# A nanobody against an anti-sigma B factor antagonist

The target is an anti-sigma B factor antagonist from Xanthomonadales, or possibly one domain of it. All structures and binding effects here are a model's predictions, and none has been measured.

Target: MSSEPAARSDGTTVALTGPATLAAMDRLLAALPEQAEHLDLSAVERVDTAGLAAIADWLARIERSQGRRPQVHGQPPGLAALCKAYRIEPDFSDFP

Starting nanobody: QVQLVESGGGLVQAGGSLRLSCAASGFTTDDYILYWYRQAPGKEREWVAAILVAAGETEYADSVKGRFTISRDNAKNTVYLQMNSLKPEDTAVYYCYVFAGGFYWGQGTQVTVSA

Backbone model:
């Protein structure tokens, strides 16, 4: 059984589910909307380096368009180890 | 310090080919991902392709699958984007983008495909 990335948005909070990985990249990028104040990662199944980078890039893009970076919630499997390896906060609050 | 230099852009007729290069240096980790993005005039930046450089795993946007191929130099300090069967809608500035403990964009290289 496999799962695909998906996002639900109420216009303010984007809740991401499924894998955030290289293999899922096309679907992951398609699921992320153009507006957000909050990103909820608590239902993400796993993250690899490609997924981390895609999420961070999306946060930066939203910040440029809205003037504020969305607040990130949740630490799915893989996120903490990747953030430690790259010396960034897992809530994405303090990296450039 | 991380440096990214794109090259290989230019003007080409529809149906033609170009090979873009991204020379990357200054990383402190072997496990990074390199993306190609593009931005056409008046449009948002669009993901084109990615490679997990250490593993050699690749993925492509549906719009370019079968036409574009990522490869890397045996020396592992340059990543290429081979673009075949080019169409006018491929006209854009192409950027390499790397996540390697931080986020780094190249300056971009212009690709123009004429009818």
């Amino acid at each position: 059984m496999s799962s695909e990335p998906a996002a639900r948005s109420d216009g303010t909070t984007v809740a991401l589910t499924g894998p955030a990985t290289l293999a899922a990249m096309d679907r992951l990028l398609a699921a992320l909307p153009e507006q957000a104040e909050h990103l909820d990662l608590s239902a993400v199944e796993r993250v690899d380096t490609a997924g981390l980078a895609a999420i961070a890039d999306w946060l930066a893009r939203i910040e440029r368009s809205q003037g504020r970076r969305p607040q990130v919630h949740g630490q799915p499997p893989g996120l903490a180890a990747l953030c430690k390896a790259y010396r960034i906060e897992p809530d994405f609050s303090d990296f450039p | 310090q991380v440096q990214l230099v794109e090259s290989g852009g230019g003007l080409v007729q529809a149906g033609g080919s170009l090979r873009l290069s991204c020379a990357a240096s200054g990383f402190t980790t072997d496990d990074y991902i390199l993306y190609w993005y593009r931005q056409a005039p008046g449009k948002e930046r669009e993901w084109v392709a990615a490679i997990l450089v250490a593993a050699g795993e690749t993925e492509y946007a549906d719009s370019v699958k079968g036409r574009f191929t990522i490869s890397r130099d045996n020396a592992k300090n340059t990543v290429y984007l081979q673009m075949n069967s080019l169409k006018p809608e491929d006209t854009a500035v192409y950027y390499c983008y790397v996540f390697a403990g931080g986020f780094y964009w190249g300056q971009g290289t212009q690709v123009t495909v004429s009818a």

Numbering runs sequentially along each chain, with no antibody scheme.

The starting design sits on a largely helical surface. In CDR3, F99 lies among target T49, L52, A53, Y86 and I88, with F103 nearby and Y97 hydrogen-bonded to target D57. In CDR1, I33 and Y35 face target A50 and its neighbors, and the D31 backbone hydrogen-bonds to target Y86. CDR2 residues L52 and E59 meet target L22, while framework W47 covers target M25, D26 and L29. Mutations always refer to the binder, and the starting design is the first running best.

## Trial 1: F103L

F103, in CDR3, rests against target A53, A56 and F95. Next to the running best, the F103L variant is predicted to bind worse. It has no reliable placement on the target, so its contacts are unknown. In this background, leucine may not fill the space the ring occupied.

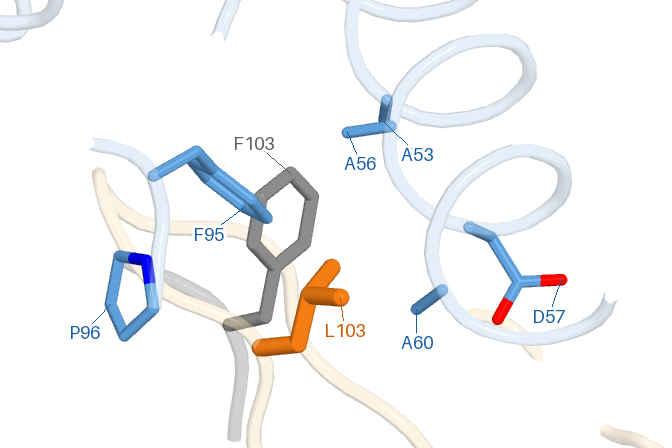
F103L near target A53, A56 and F95, with the old side chain in gray, the new one in orange and target residues in blue. Here and below, any dashes link polar atoms that lie close in one sampled model; the text counts only contacts that most of the models share.

## Trial 2: I33T

I33, in CDR1, covers target T49 and A50. The expected effect of I33T on affinity is detrimental, and the model cannot settle on a pose. Threonine keeps the branched shape but is smaller and carries a hydroxyl, which probably suits the methyl group of target A50 poorly.

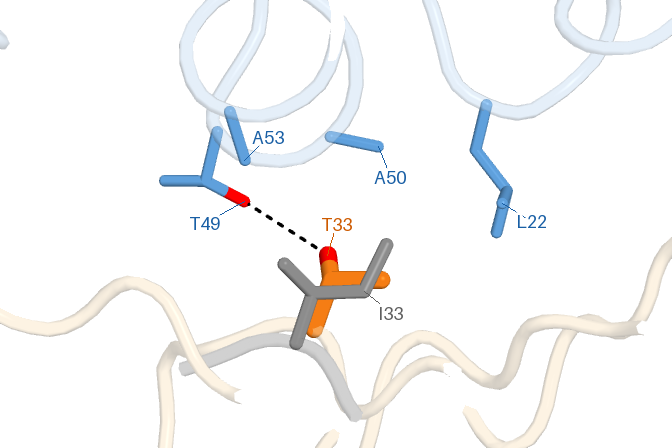
I33T beside target T49, A50 and A53.

## Trial 3: I33Y, G101F, F103L

I33 and F103 have the contacts described above, and G101 in CDR3 only grazes target Y86. The triple variant shows reduced binding in the prediction, with no dependable pose. F103L is already unfavorable alone, so this says little about the two added rings.

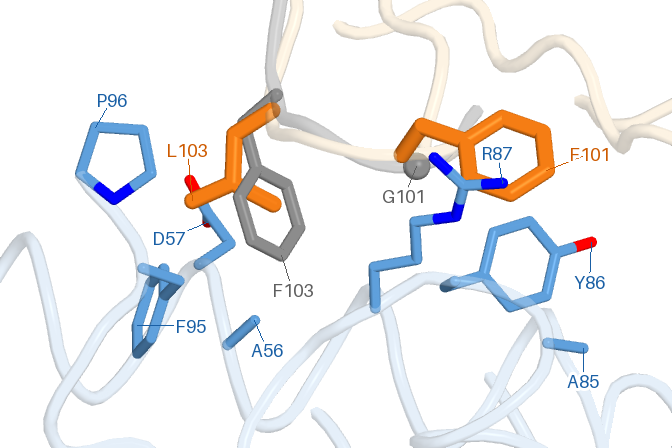
F103L and G101F with target A56, Y86, R87 and F95.

## Trial 4: T58W, A100Y, G101F

T58 in CDR2 brushes target L22, while A100 and G101 brush target Y86. Under these mutations, predicted affinity moves upward, and all three carry forward.

F101 now lies against target Y86 and R87, W58 remains marginal, and Y100 makes no consistent contact. Binder F103 loses target F95. A ring against a tyrosine and an arginine is a plausible source of the gain, though this trial cannot separate the mutations.

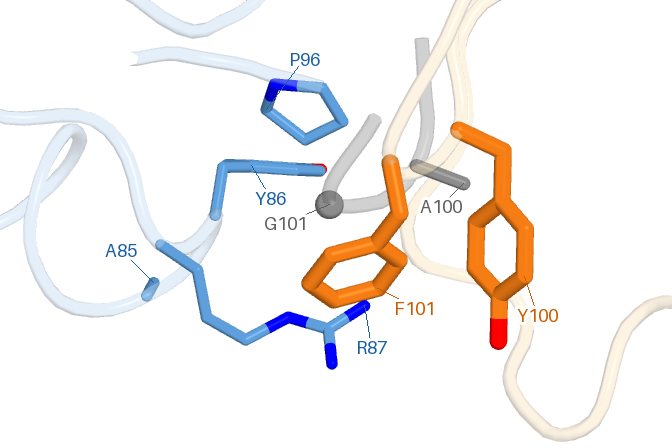
G101F and A100Y near target A85, Y86 and R87.

## Trial 5: I33Y

In the new running best, I33 contacts target A50. The I33Y variant is predicted to bind much worse, and its placement is uncertain. With binder Y35 close by, there may be no room for another large ring.

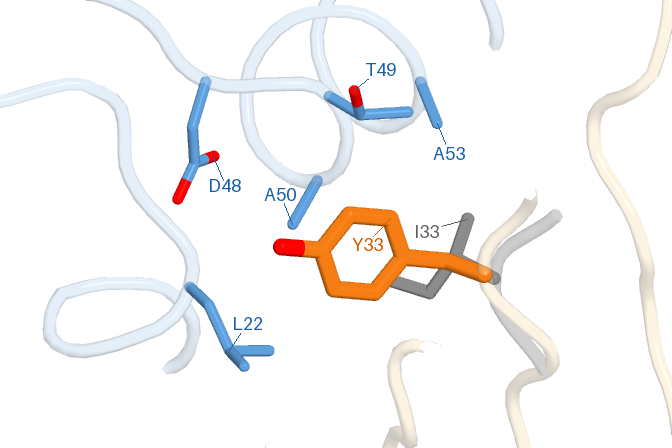
I33Y with target T49, A50 and A53.

## Trial 6: F99V

F99 nestles among target L52, A53, Y86 and I88. Compared with the running best, F99V is expected to bind far more weakly. No trustworthy pose emerges. Valine is hydrophobic but probably too short to span this nonpolar hollow.

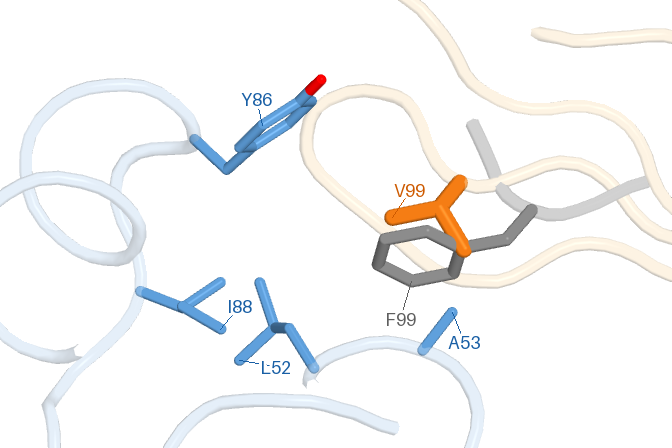
F99V among target L52, A53, Y86 and I88.

## Trial 7: F101G

F101 leans on target Y86 and R87, and this mutation restores the original glycine. The computed effect on affinity is detrimental, and the pose becomes unreliable. Since W58 and Y100 remain, the reversion shows that F101 itself contributes, presumably through the surface its ring buries.

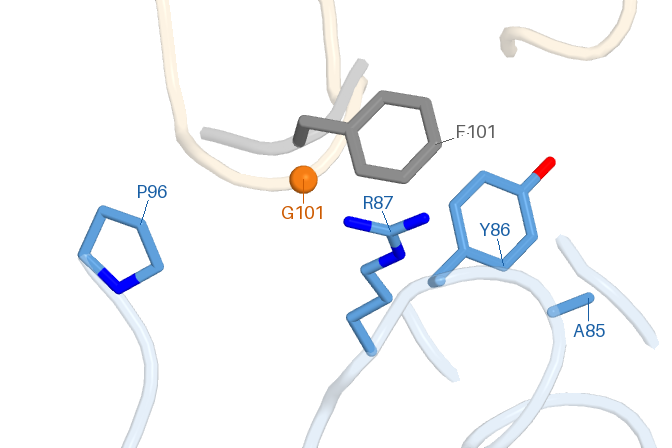
F101G beside target Y86 and R87.

## Trial 8: Y97R, F99R, F101L

Y97 touches and hydrogen-bonds to target D57, F99 fills the hollow, and F101 meets target Y86 and R87. The variant shows sharply reduced binding in the model and finds no convincing position. Burying an arginine at 99 is likely costly, but three aromatic residues go at once and the blame cannot be divided.

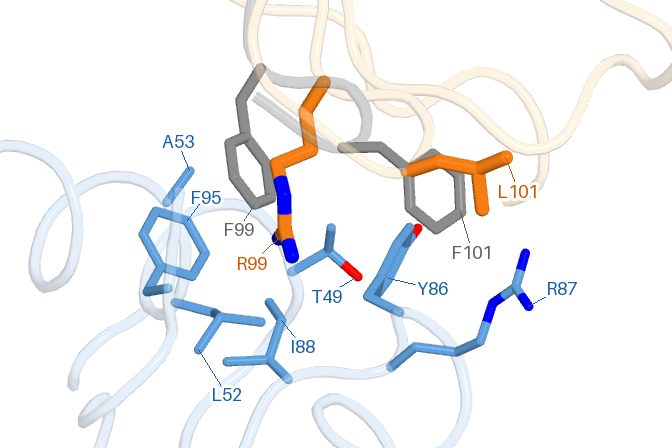
F99R and F101L with target L52, Y86, R87 and I88.

## Trial 9: F99I

F99 again starts against target L52, A53, Y86 and I88. Under F99I, predicted affinity drops steeply, with no secure pose. Isoleucine is larger than valine and strongly hydrophobic, which suggests that the hollow also needs the reach and flat shape of a ring.

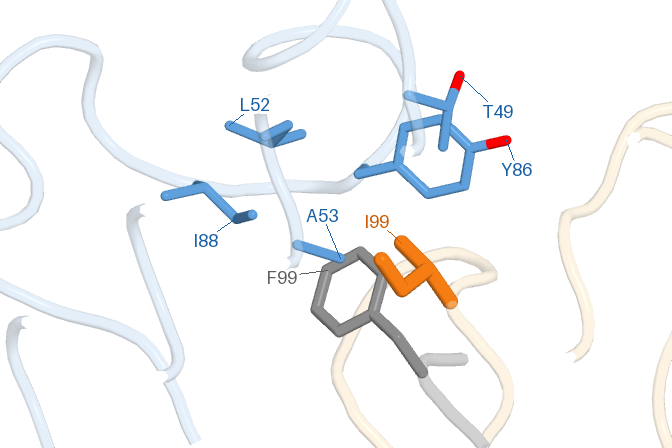
F99I among target L52, A53, Y86 and I88.

## Trial 10: F101Q

F101 covers target Y86 and R87. The F101Q variant is expected to bind worse. Q101 only skims target Y86, so a flexible polar side chain appears to be a poor substitute for the ring. Elsewhere, binder F103 regains target F95, and binder R45 approaches the like-charged target R64.

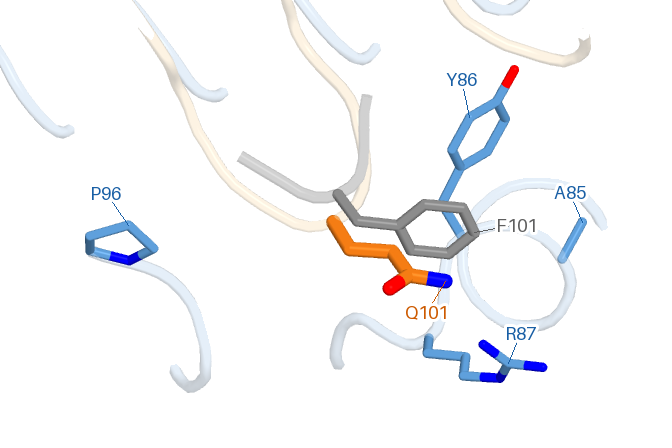
F101Q near target Y86 and R87.

## Trial 11: L52Q

Binder L52, in CDR2, sits against target L22 and T49. Next to the running best, L52Q is predicted to bind much worse, and the model cannot place it with confidence. An amide pressed against target L22 would probably give up water without finding a hydrogen-bond partner.

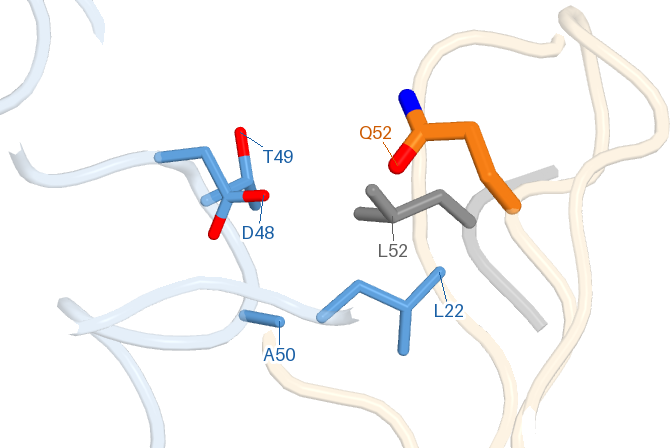
Binder L52Q with target L22 and T49.

## Trial 12: L52I, F99P, F101L

Binder L52 contacts target L22 and T49, F99 occupies the hollow, and F101 meets target Y86 and R87. The predicted effect on affinity is strongly detrimental, leaving no credible pose. Losing both CDR3 rings could account for this, so the milder L52I cannot be judged.

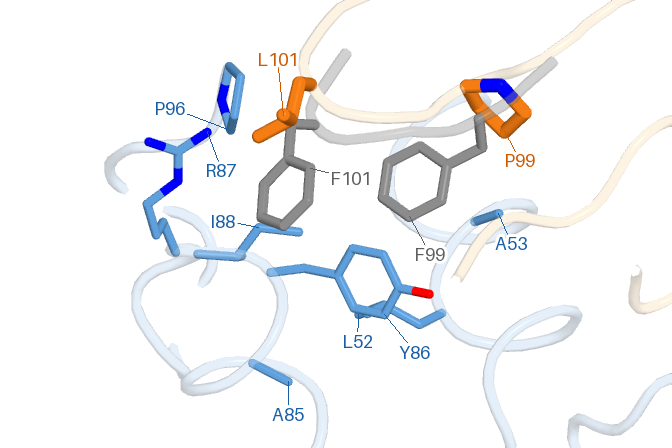
F99P and F101L, overlaid on the earlier design's pose, with target L52, Y86, R87 and I88.

## Trial 13: T29N, Y35V, F103L

T29 in CDR1 has no lasting target contact, Y35 touches target A53, and F103 touches target A53, A56 and D57. The variant shows improved binding in the prediction and becomes the running best.

Neither N29 nor V35 holds a contact, while L103 meets target A56, D57 and F95. Binder I33 regains target T49, F99 extends to target A56, and W47 hydrogen-bonds to target D26. F103L was unfavorable in the starting design, so context seems to matter. Trimming Y35 may let the surfaces settle together, but no mutation is isolated here.

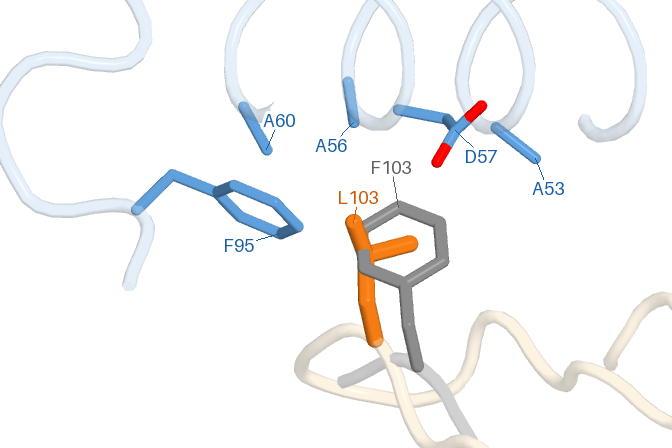
F103L with target A56, D57 and F95.

## Trial 14: F99H

F99 now contacts target L52, A53, A56, Y86, I88 and F95. Under F99H, modelled affinity falls sharply and the pose is unresolved. Histidine keeps a flat ring, but a smaller, polar one, so the hollow seems to require hydrophobic bulk as well as shape.

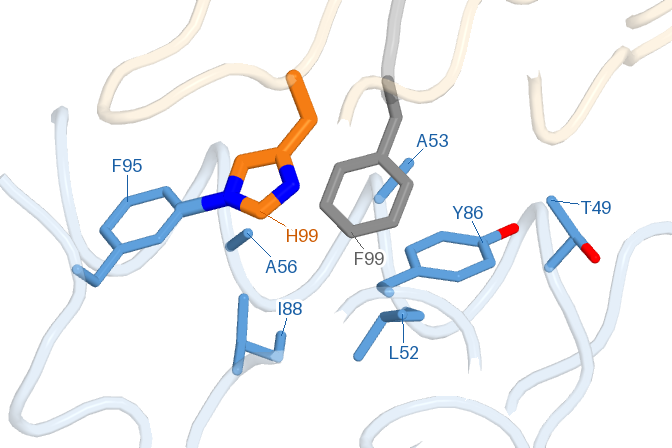
F99H among target L52, A53, Y86, I88 and F95.

## Trial 15: F99P

F99 has the same neighbors as in trial 14. The F99P variant is predicted to bind far worse, again without a reliable placement. Proline likely leaves the hollow empty, and it may also distort the CDR3 backbone.

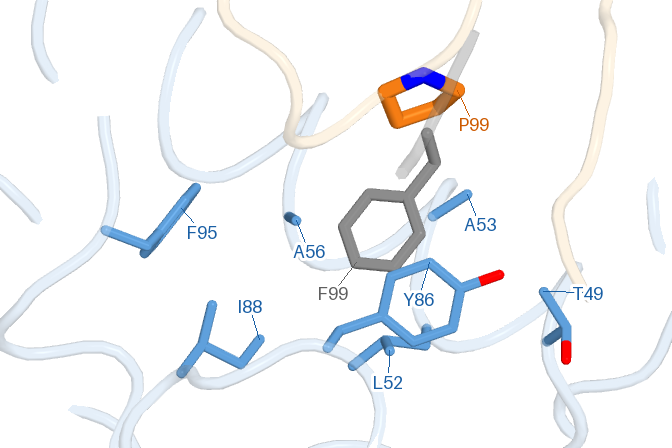
F99P among target L52, A53, Y86, I88 and F95.

## Trial 16: I33V, W58T, L103E

I33 covers target T49 and A50, W58 grazes target L22, and L103 meets target A56, D57 and F95. Against the running best, this variant is expected to bind worse.

V33 and T58 keep their predecessors' contacts, and binder L52 gains target A50. E103 keeps its neighbors too and hydrogen-bonds to the backbone of target D57, but brings a negative charge close to that aspartate. Repulsion is a reasonable suspect, although the other mutations may contribute.

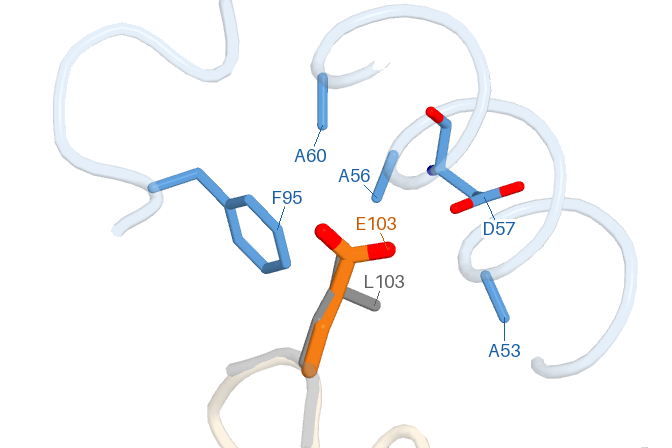
L103E with target A56, D57 and F95.

## Trial 17: G102L

G102, in CDR3, makes only glancing contact with target F95. The predicted effect of G102L on affinity is beneficial, and the mutation carries forward. L102 rests on target P96, while binder F99 loses target A56. The leucine probably helps by covering a nonpolar proline ring that glycine cannot reach.

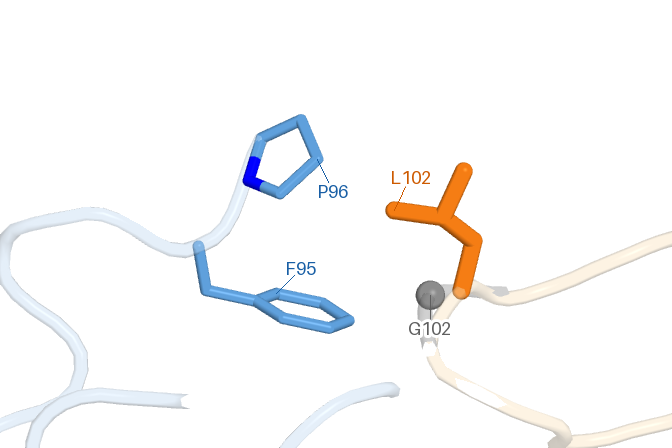
G102L beside target F95 and P96.

## Trial 18: I33Y

I33 lies over target T49 and A50. The I33Y variant shows improved binding in the model and becomes the running best.

Y33 covers target A50 and A53, and binder L52 gains target A50. Meanwhile, binder W47 loses its contact and hydrogen bond with target D26, and binder E57 nears the like-charged target D48. The same mutation was strongly unfavorable in trial 5, when binder Y35 touched target A53. V35 may have freed that space for the new ring, though positions 29, 102 and 103 have also changed since then.

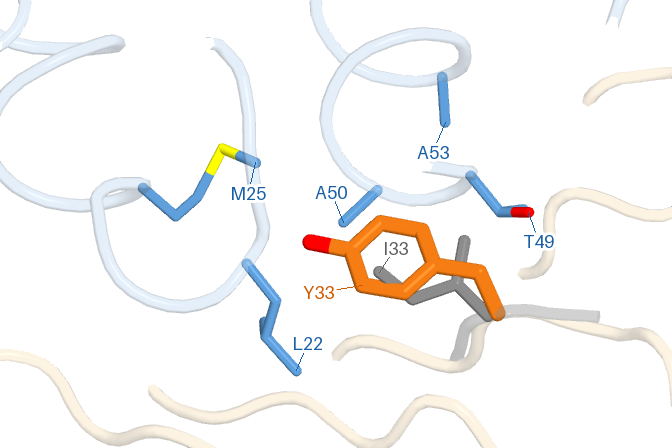
I33Y with target T49, A50 and A53.

## Trial 19: D31L, Y33V, W58M

The D31 backbone hydrogen-bonds to target Y86, Y33 covers target A50 and A53, and W58 brushes target L22. Under these mutations, predicted affinity falls a long way, and no pose is dependable. Valine kept the contacts at 33 in trial 16, so shrinking that residue may not be the whole cause. D31L might disturb CDR1, but the contacts do not settle the question.

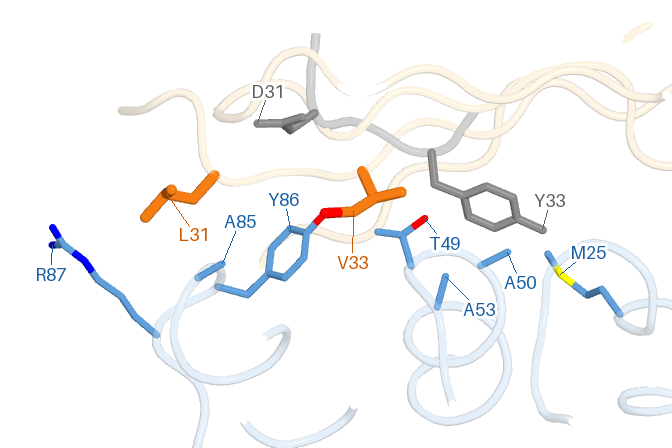
Y33V and D31L with target A50, A53 and Y86.

## The final design

The best design overall comes from trial 18 and is predicted to bind far better than the start, with a confidently modelled interface. It carries T29N, I33Y, Y35V, T58W, A100Y, G101F, G102L and F103L.

Final nanobody: QVQLVESGGGLVQAGGSLRLSCAASGFTNDDYYLVWYRQAPGKEREWVAAILVAAGEWEYADSVKGRFTISRDNAKNTVYLQMNSLKPEDTAVYYCYVFYFLLYWGQGTQVTVSA

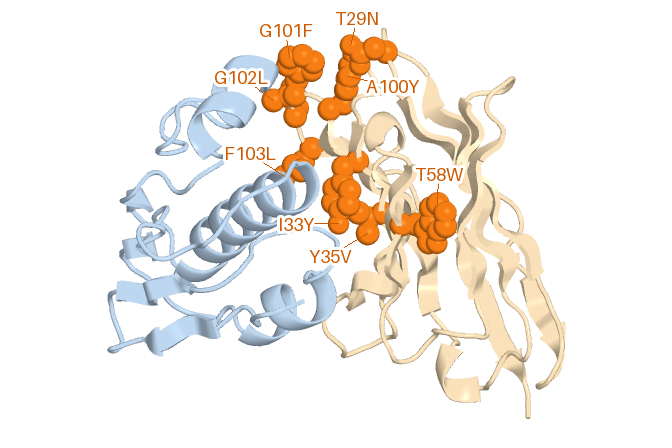
The final complex, with the target in pale blue, the binder in pale orange and side chains that differ from the start as orange spheres.

## What this target wants

The predictions favor a hydrophobic CDR3 built around F99, in the hollow lined by target T49, L52, A53, Y86, I88 and F95. Smaller, branched or polar replacements at 99 all fare far worse. They also favor phenylalanine at 101 against target Y86 and R87, and leucine at 102 on target P96. Leucine at 103 fits beside target D57 and F95 in the later background, where an acidic residue looks risky.

Outside CDR3, the model prefers leucine to glutamine at binder 52, against target L22. Tyrosine at 33 suits target A50 and A53, but is favored only in the background that includes V35. The D31 backbone hydrogen bond and the contact of W47 with target M25 and L29 are present in both the starting and final designs, and binder R45 ends with a salt bridge to target D57, though none of these is tested alone. N29, W58 and Y100 have no demonstrated role of their own.

Overall, the predictions favor keeping the rings at 99 and 101 and a nonpolar residue at 52, while avoiding buried polar groups, added negative charge near target D57, and large rings at both 33 and 35.